The target is the mannose/fructose-specific IIA component of a phosphotransferase system from Bacillota: MKVIVVSHGSYARGLVDTAQMIAGEQEDLEAFGLEPEESVDTLREKIRESIEQTSEGEEVLILTDLFYGSPFNTVISLMSECDLYHVTGINLPLMMEVVMGRYAGKSAQEVCKDLLKAAPETVKDVRELYKEVEE

The starting binder is a nanobody of 118 residues: QVQLQESGGGLVQPGGSLRLSCAASGSLSNKNLVGWYRQVPGKERELVATIVSGIYLYFADSARGRFTISRGNAKNTVYLQMNNLKPEDTAVYYCWSGNFKDRKDETWGQGTQVTVSS

Predicted starting complex, target first:
């Protein structure tokens, strides 16, 4: 499966770079950022080119930073033209679930379901965790 | 060349716990994946849990919340703690190590039977 991360600014690049620091270099994993001076049309064409270069029969999963943000809306516009999966609100723990789910041979649909299940557990109040350990 | 040996399998009642151990006869430092698969007869092996580069813990959906994975102090031992066991957890459990860059660069243990039955 091809995985594309799309964000405002450098977030997608940093996320991909960090995931590769942990898991090692990943094939078919790309990042695109919308810079303040870059048009949405330029971003859309970069993403479309990446989708078109995907091997025949291989699924595409796109991950975006913020619900209703410009990266999100750009990917929405491509969903009318391309068969792809889309999850928004990506963070590093969820990115690791994607990398490992892909390695484990899961379909894009299975990975999407896993991300929704995992998402509530990716952010923790550590002060509350200390109370549970001490009690 | 690394060899993997599992131990700790056995018969346990539903709701019980088991701790599986895997001893490596060499360094696992050249593998960035180490963990556990299981196989029910007539089915494909499935990933249960793995440690990614000693940092990230990954679990199959069936194991999430019930199983934990860890490495021993010497880095040559991997543990799978299985809690709240169910009959569907009955399988042969294999210690395994792999490499993201080369899917063929895998090492498998001999397997240990876990049976969950009343």
């Amino acid at each position: 499966m091809k995985v594309i991360v799309v964000s405002h600014g450098s977030y997608a690049r940093g996320l991909v770079d960090t995931a590769q620091m942990i898991a090692g270099e990943q094939e078919d994993l790309e990042a695109f950022g919308l810079e303040p001076e870059e048009s949405v049309d330029t971003l859309r064409e970069k993403i479309r080119e990446s989708i078109e270069q995907t091997s025949e029969g291989e699924e595409v999963l796109i991950l975006t930073d913020l619900f209703y943000g410009s990266p999100f809306n750009t990917v929405i516009s491509l969903m009318s033209e391309c068969d792809l999966y889309h999850v928004t609100g990506i963070n590093l723990p969820l990115m690791m679930e994607v990398v490992m789910g892909r390695y484990a041979g899961k379909s894009a649909q299975e990975v999407c379901k896993d991300l929704l299940k995992a998402a509530p557990e990716t952010v923790k109040d550590v002060r509350e965790l200390y109370k549970e350990v001490e009690e | 060349q690394v060899q993997l040996q599992e131990s700790g399998g056995g018969l346990v009642q539903p709701g019980g716990s088991l701790r599986l151990s895997c001893a490596a006869s060499g360094s696992l430092s050249n593998k960035n994946l180490v963990g556990w698969y299981r196989q029910v007869p007539g089915k494909e092996r499935e990933l249960v849990a793995t440690i990614v580069s000693g940092i990230y813990l990954y679990f199959a959906d069936s194991a999430r919340g019930r199983f934990t994975i860890s490495r021993g102090n010497a880095k040559n031992t991997v543990y799978l703690q299985m809690n709240n066991l169910k009959p569907e957890d009955t399988a042969v459990y294999y210690c395994w190590s792999g490499n993201f860059k080369d899917r063929k660069d895998e090492t498998w243990g001999q397997g240990t039977q876990v049976t969950v039955s009343s």

The site is largely helical. On the target, Ile22, Ala23, Met96 and Met100 form a hydrophobic patch, with Glu97, Tyr103 and Lys106 nearby and a polar loop running from Gly24 to Glu27. The nanobody meets this surface with all three CDRs and part of its framework. Numbering is sequential along each chain and follows no antibody scheme. All structures and outcomes here are model predictions, and experiments might show different effects on binding.

Each mutant is compared with the reference, the best design so far, which is initially the starting nanobody. We begin with Asn32Ile/Tyr56Asn/Trp96Ile. Asn32 in CDR1 hydrogen-bonds to the backbone of target Ala23, and Trp96 in CDR3 rests on target Tyr103. Tyr56 in CDR2 lies against the target's Met96 and hydrogen-bonds to its Glu97 and Pro93 backbone. The mutant scores far below the reference, with no reliable docking. Losing aromatic surface and polar anchors together may be too much, but the blame cannot be divided.

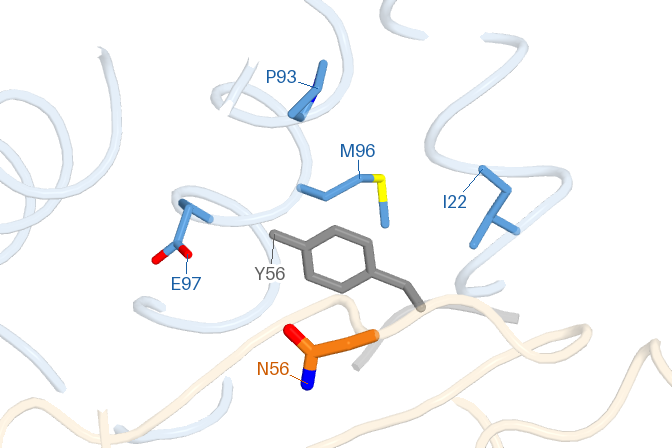
Tyr56Asn beside target Ile22, Pro93, Met96 and Glu97, with the old side chain gray, the new one orange and target residues blue. The close-ups each come from a single predicted structure, whose polar contacts are dashed; the text goes by what most predictions agree on, which may be fewer bonds.

In Ser53Asn/Ile55Val/Lys104Gly, the original Ser53 hydrogen-bonds to the backbone of target Ile22, Ile55 leans on that same residue, and CDR3 Lys104 has no lasting contact. This scores level with the reference. Asn53 keeps the bond and adds packing on Ile22, Val55 still reaches it, and Gly104 stays clear, although binder Asn32 loses its bond to target Ala23. The CDR2 replacements seem to do much the same job as the originals.

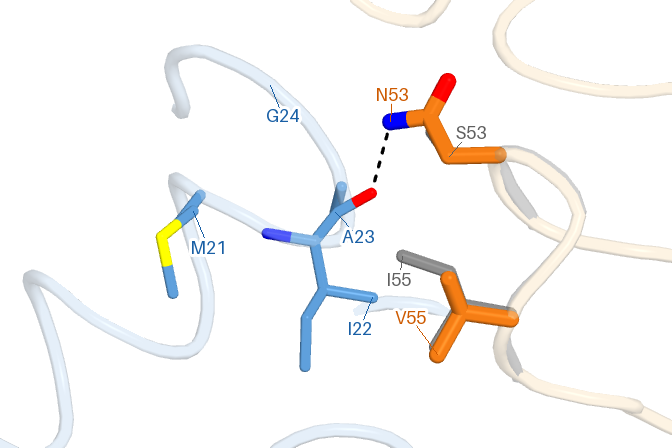
Ser53Asn and Ile55Val near target Met21, Ile22, Ala23 and Gly24.

Leu33Val/Val52Ile/Arg103Met alters each CDR. Leu33 sits on target Met100 and Tyr103, Val52 covers target Ile22, Ala23 and Met100, and binder Arg103 lies along target Tyr103 while bonding to its backbone. The score falls far below the reference. The complex is too uncertain to yield contacts, so the cause remains open.

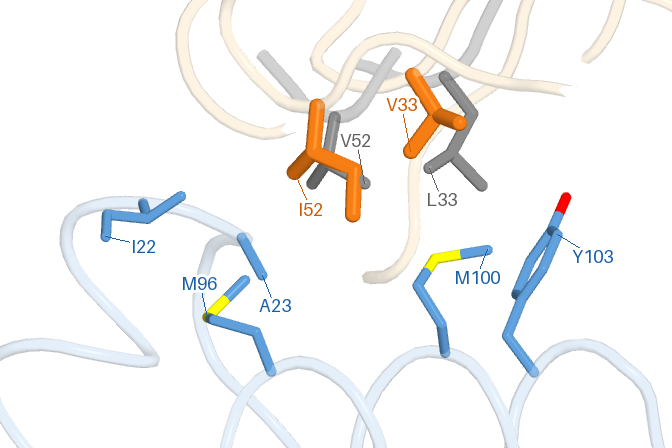
Val52Ile and Leu33Val among target Ile22, Ala23, Met96, Met100 and Tyr103.

Tyr58Trp enlarges a CDR2 ring that rests on target Glu97 and Met100 and hydrogen-bonds to target Lys106. The mutant and the reference score about the same. Trp58 retains only the Met100 contact. Binder Tyr56 gains packing on target Ile22 but loses its bond to Glu97, and framework Asp61 is no longer close to the like-charged target Asp114. These gains and losses plausibly cancel.

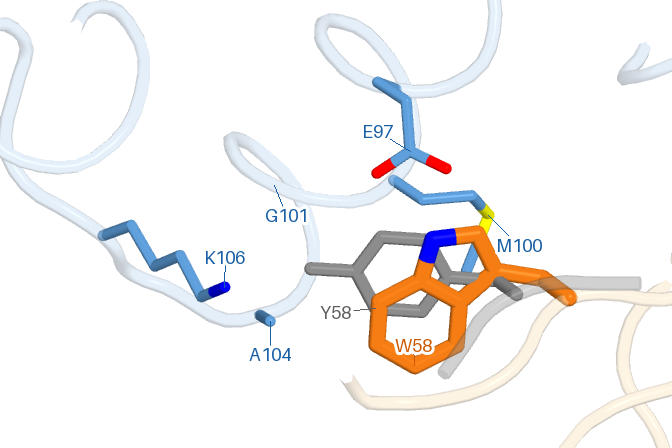
Tyr58Trp with target Glu97, Met100, Gly101, Ala104 and Lys106.

Asn32Gln/Ile55Val/Tyr58Trp combines that replacement with changes to Asn32, which bonds to the target's Ala23 backbone, and Ile55, which touches its Ile22. It scores above the reference and takes its place, with all three replacements carried forward. Gln32 keeps the backbone bond, Val55 only grazes Ile22, and Trp58 now hydrogen-bonds to target Glu97 while covering Met100. Binder Glu106 also gains a bond to target Tyr103. The longer glutamine may let the nanobody settle differently, but the credit belongs to the combination.

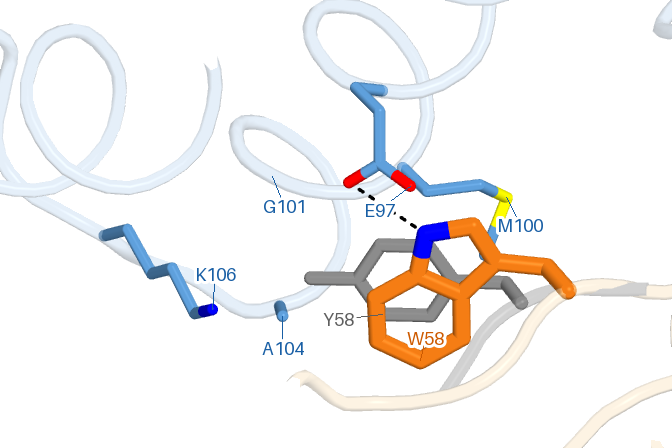
Tyr58Trp in this combination, with target Glu97, Met100, Ala104 and Lys106.

Lys31Arg changes a CDR1 residue that makes no steady contact with the target. The score is essentially unchanged. Arg31 finds no partner either, as one might expect when charge is conserved away from the interface. The bond from binder Glu106 to target Tyr103 disappears at no evident cost.

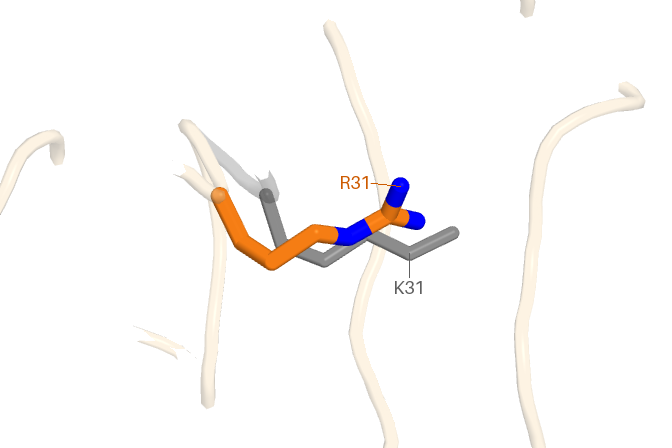
Lys31Arg, with no target residue near enough to be drawn.

Next is Val52Leu/Arg103Tyr/Glu106Met. In the reference, Val52 contacts target Ala23 and Met100. Binder Arg103 packs against target Tyr103 and bonds to its backbone and side chain, and binder Glu106 bonds to the same tyrosine. This mutant scores far below the reference and has no dependable binding mode. Leucine may fit the patch poorly, or the new CDR3 side chains may crowd the target tyrosine, but neither idea is tested separately.

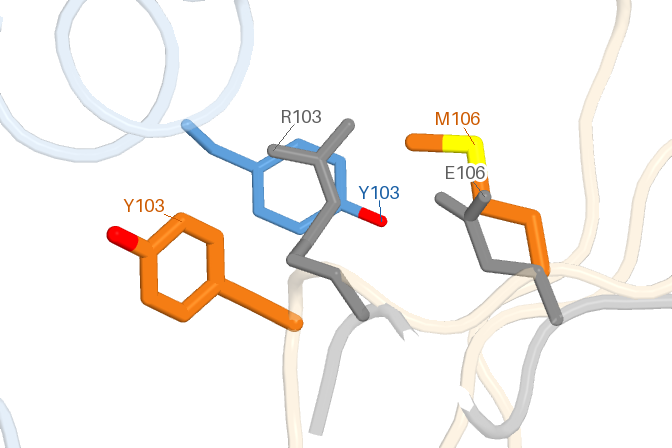
Arg103Tyr and Glu106Met beside target Tyr103, with the mutant laid onto the earlier design's pose.

Arg103Leu/Glu106Asp replaces the same two CDR3 partners of target Tyr103. It scores on a par with the reference. Leu103 makes no stable contact and the shorter Asp106 scarcely reaches the tyrosine. Meanwhile, binder Val55 regains packing on target Ile22, and Tyr56 bonds to the target's Pro93 backbone. The lost polar contacts are probably worth little, or CDR2 makes up for them.

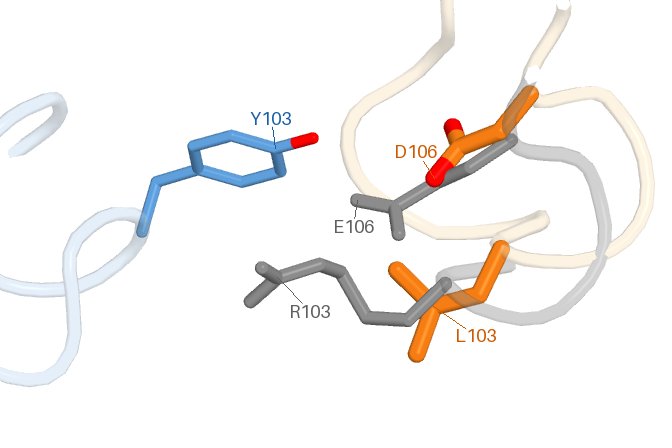
Arg103Leu and Glu106Asp beside target Tyr103.

Leu33Met/Tyr56Phe/Trp58Asn changes the nanobody's cover over the target methionines. Leu33 touches target Met100 and Tyr103, Tyr56 rests on Met96, and Trp58 rests on Met100 while bonding to Glu97. The result is a score far below the reference, without a trustworthy complex. Exchanging the broad indole for a small amide is a plausible cause, though the lost hydroxyl at 56 and the methionine at 33 could also contribute.

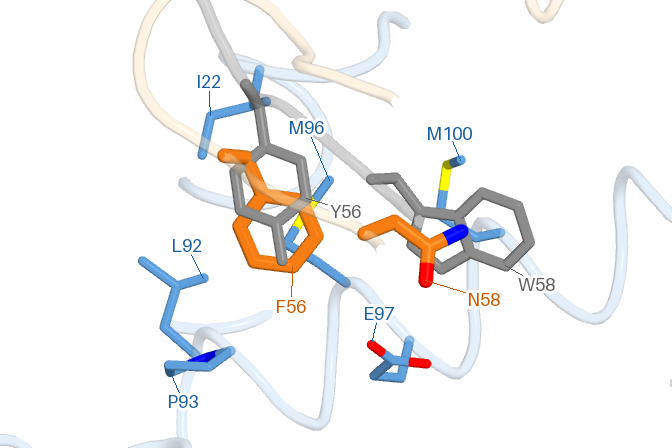
Tyr56Phe and Trp58Asn near target Ile22, Pro93, Met96, Glu97 and Met100.

Trp96Leu/Arg103Ile puts aliphatic side chains in place of two CDR3 residues that flank target Tyr103, the tryptophan by packing and the arginine by packing and hydrogen bonding. It scores below the reference. Both new residues only brush the tyrosine. Since leucine was tolerated at binder position 103, suspicion falls on the loss of Trp96.

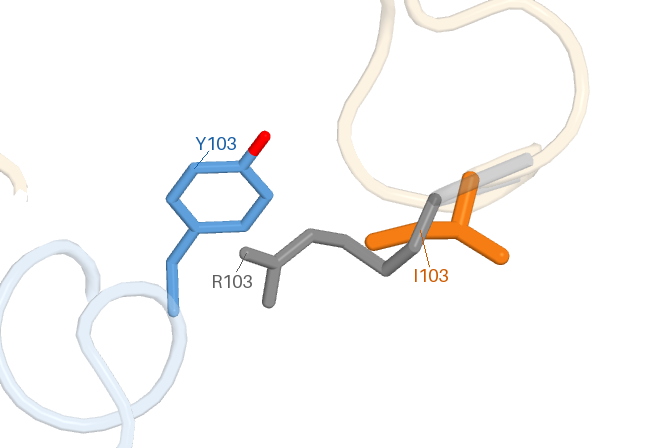
Arg103Ile beside target Tyr103.

Tyr56Asn is now made alone, removing the ring that lies on target Met96. It scores far below the reference, and the model cannot place the nanobody with confidence. This replacement is enough to disrupt the predicted complex and may account for the first mutant's result too. A short amide presumably cannot cover the methionine or reach the polar groups available to a tyrosine.

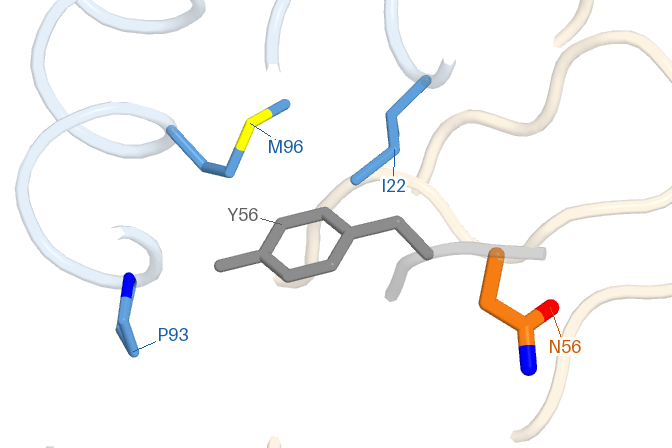
Tyr56Asn near target Ile22, Pro93 and Met96.

Arg103Ile alone removes the arginine that packs on and bonds to target Tyr103. The score stays about level with the reference. Ile103 has no persistent contact, binder Glu106 loses its bond to the tyrosine, and binder Phe100 leaves target Gln26. In exchange, binder Val55, Tyr56 and Lys101 pick up contacts with target Ile22, Pro93 and Glu27, respectively. The arginine appears dispensable, which points to Trp96Leu as the costly part of the earlier pair, at least alongside Ile103.

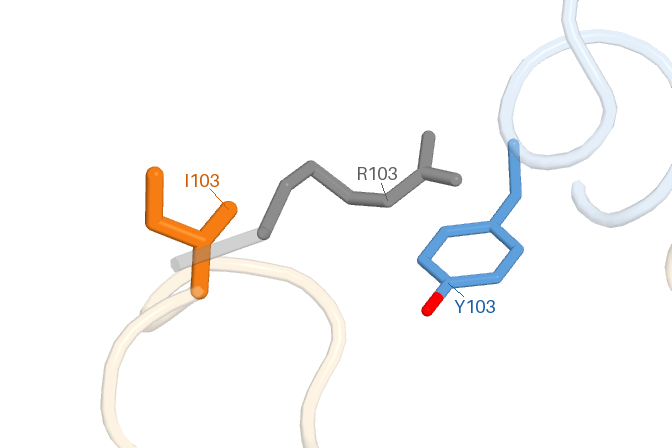
Arg103Ile as a single replacement, beside target Tyr103.

Ser53Phe/Tyr56Glu replaces the serine bonded to the target's Ile22 backbone and the tyrosine covering its Met96. The mutant scores far below the reference, and its placement is unreliable. Glutamate gives up the ring and would bring negative charge near target Glu97, which could be explanation enough. Phenylalanine may also be too bulky at 53, but its effect is not isolated.

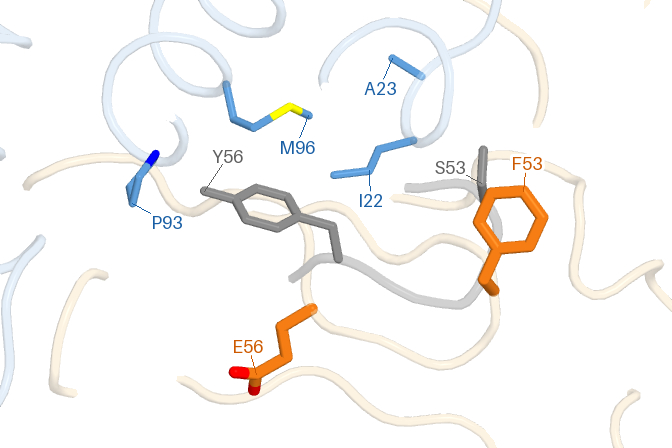
Tyr56Glu and Ser53Phe near target Ile22, Ala23, Pro93 and Met96, with the mutant laid onto the earlier design's pose.

In Val52Ile/Trp58Tyr/Asn99Ser, the outgoing Val52 touches target Ala23 and Met100, Trp58 engages target Glu97 and Met100, and CDR3 Asn99 skims target Tyr103. This scores much like the reference. Ile52 packs on the target's Met96 and Met100, Tyr58 recovers its original contacts, and Ser99 remains marginal. Binder Val55 and Tyr56 also gain contacts with target Ile22 and Pro93. Position 58 seems to accept either ring, and isoleucine can fit at 52, so it is unlikely to explain the earlier Leu33Val/Val52Ile/Arg103Met result by itself.

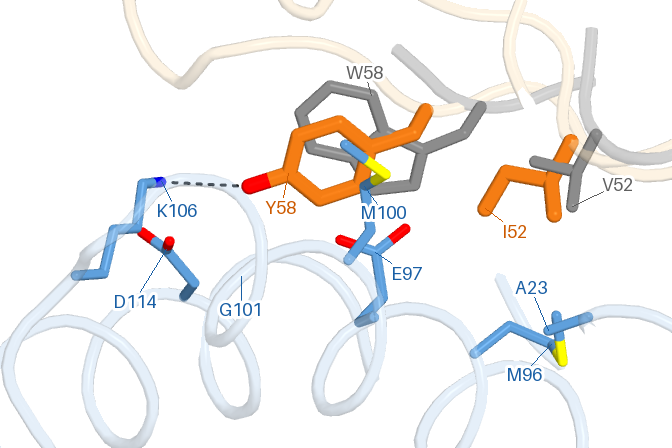
Trp58Tyr and Val52Ile near target Ala23, Met96, Glu97, Met100 and Lys106.

Asn99Glu/Phe100Val changes the marginal Asn99 together with binder Phe100, which spreads across target Ala23, Gln26, Val99, Met100 and Tyr103. The score is again about equal to the reference. Val100 keeps only the tyrosine contact, and Glu99 hardly touches it. Binder Trp58 and Glu106 lose their hydrogen bonds, while Gln32, Val55 and Tyr56 gain contacts with target Ala23, Ile22 and Pro93. Those gains may compensate, but the contacts do not really explain why so much packing can be spared.

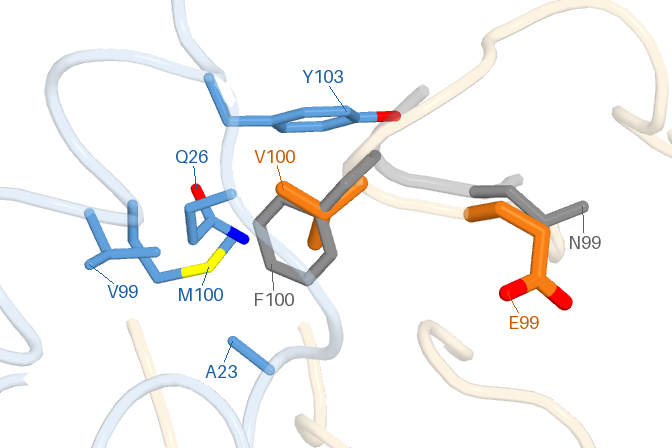
Phe100Val and Asn99Glu near target Ala23, Gln26, Val99, Met100 and Tyr103.

Gln32Thr/Leu33Gly shortens the CDR1 glutamine bonded to the target's Ala23 backbone and removes the leucine side chain resting on its Met100 and Tyr103. This mutant scores above the reference and becomes the new one. Thr32 packs on Ala23, while Gly33 makes no steady contact. Framework Tyr37 now bonds to target Tyr103, and binder Ser53 and Val55 pack on target Ile22. Binder Trp96 leaves the tyrosine, Trp58 loses its bond to Glu97, and Asp61 loses a salt bridge to target Lys117. A slimmer CDR1 probably lets the nanobody reseat itself, though the two replacements cannot be judged separately.

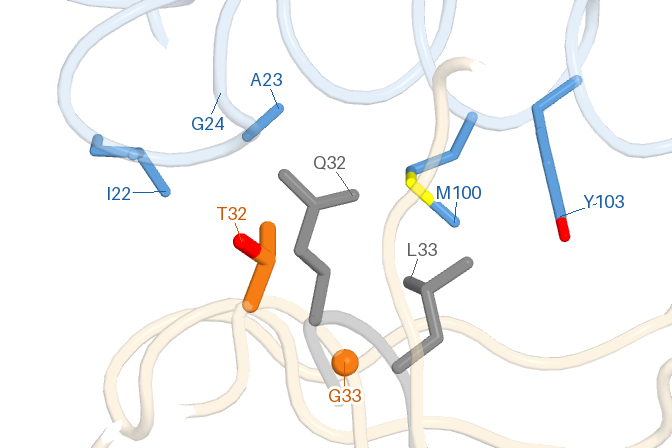
Gln32Thr and Leu33Gly near target Ile22, Ala23, Gly24, Met100 and Tyr103.

Ser53Gly removes a CDR2 side chain at a position that now packs on target Ile22 and bonds to its backbone. It scores above the reference and is kept. Gly53 hydrogen-bonds to Ile22 main chain to main chain. Serine and asparagine could both bond here, but glycine's small size and conformational freedom likely allow a better approach between the backbones.

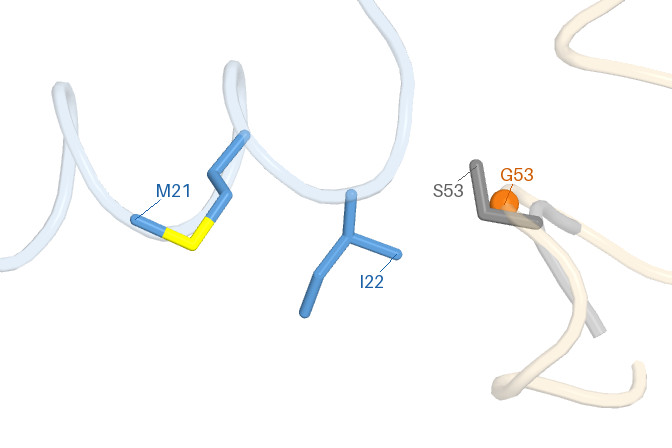
Ser53Gly beside target Met21 and Ile22.

That mutant is the best design overall. It carries Asn32Thr/Leu33Gly/Ser53Gly/Ile55Val/Tyr58Trp, scores far above the starting nanobody, and has a confidently predicted interface.

Its sequence is: QVQLQESGGGLVQPGGSLRLSCAASGSLSNKTGVGWYRQVPGKERELVATIVGGVYLWFADSARGRFTISRGNAKNTVYLQMNNLKPEDTAVYYCWSGNFKDRKDETWGQGTQVTVSS

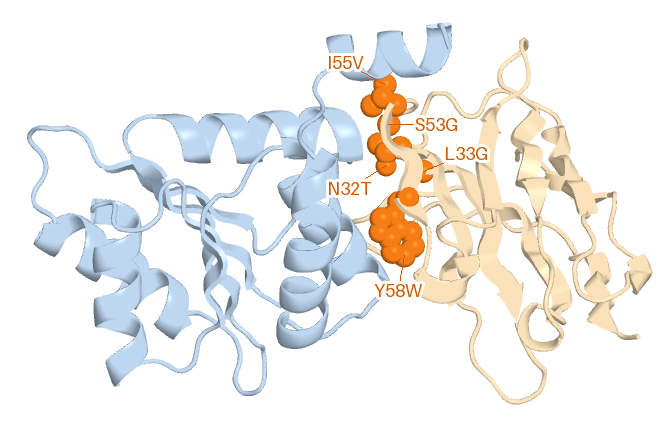
The whole final complex, with the target pale blue, the binder pale orange and the side chains that differ from the start as orange spheres.

Against this target, the predictions favor compact binder residues along Ile22 and Ala23. Thr32 and Gly53 bond to the backbone there, while Val52 and Val55 supply modest hydrophobic packing. Over the target's Met96, Glu97 and Met100, they favor aromatics: tyrosine at 56, which covers Met96 and bonds to Glu97, and tryptophan or tyrosine at 58. Glycine at 33, paired with Thr32, accompanies an arrangement in which target Tyr103 is held by framework Tyr37 and Leu47 and by CDR3 Asn99, Phe100 and Arg103.

Charge pairs line the rim, with binder Lys101 meeting target Glu25 and Glu27, Arg64 meeting Glu97, and Asp61 meeting Lys106, although these were never tested by replacement. Binder positions 31, 99, 100, 103, 104 and 106 each tolerated at least one change. The clearest thing to avoid is a small polar residue at 56, and every mutant lacking that tyrosine scores far below its reference. With less certainty, the predictions also argue against shrinking Trp96, losing the ring at 58, or adding bulk at 53.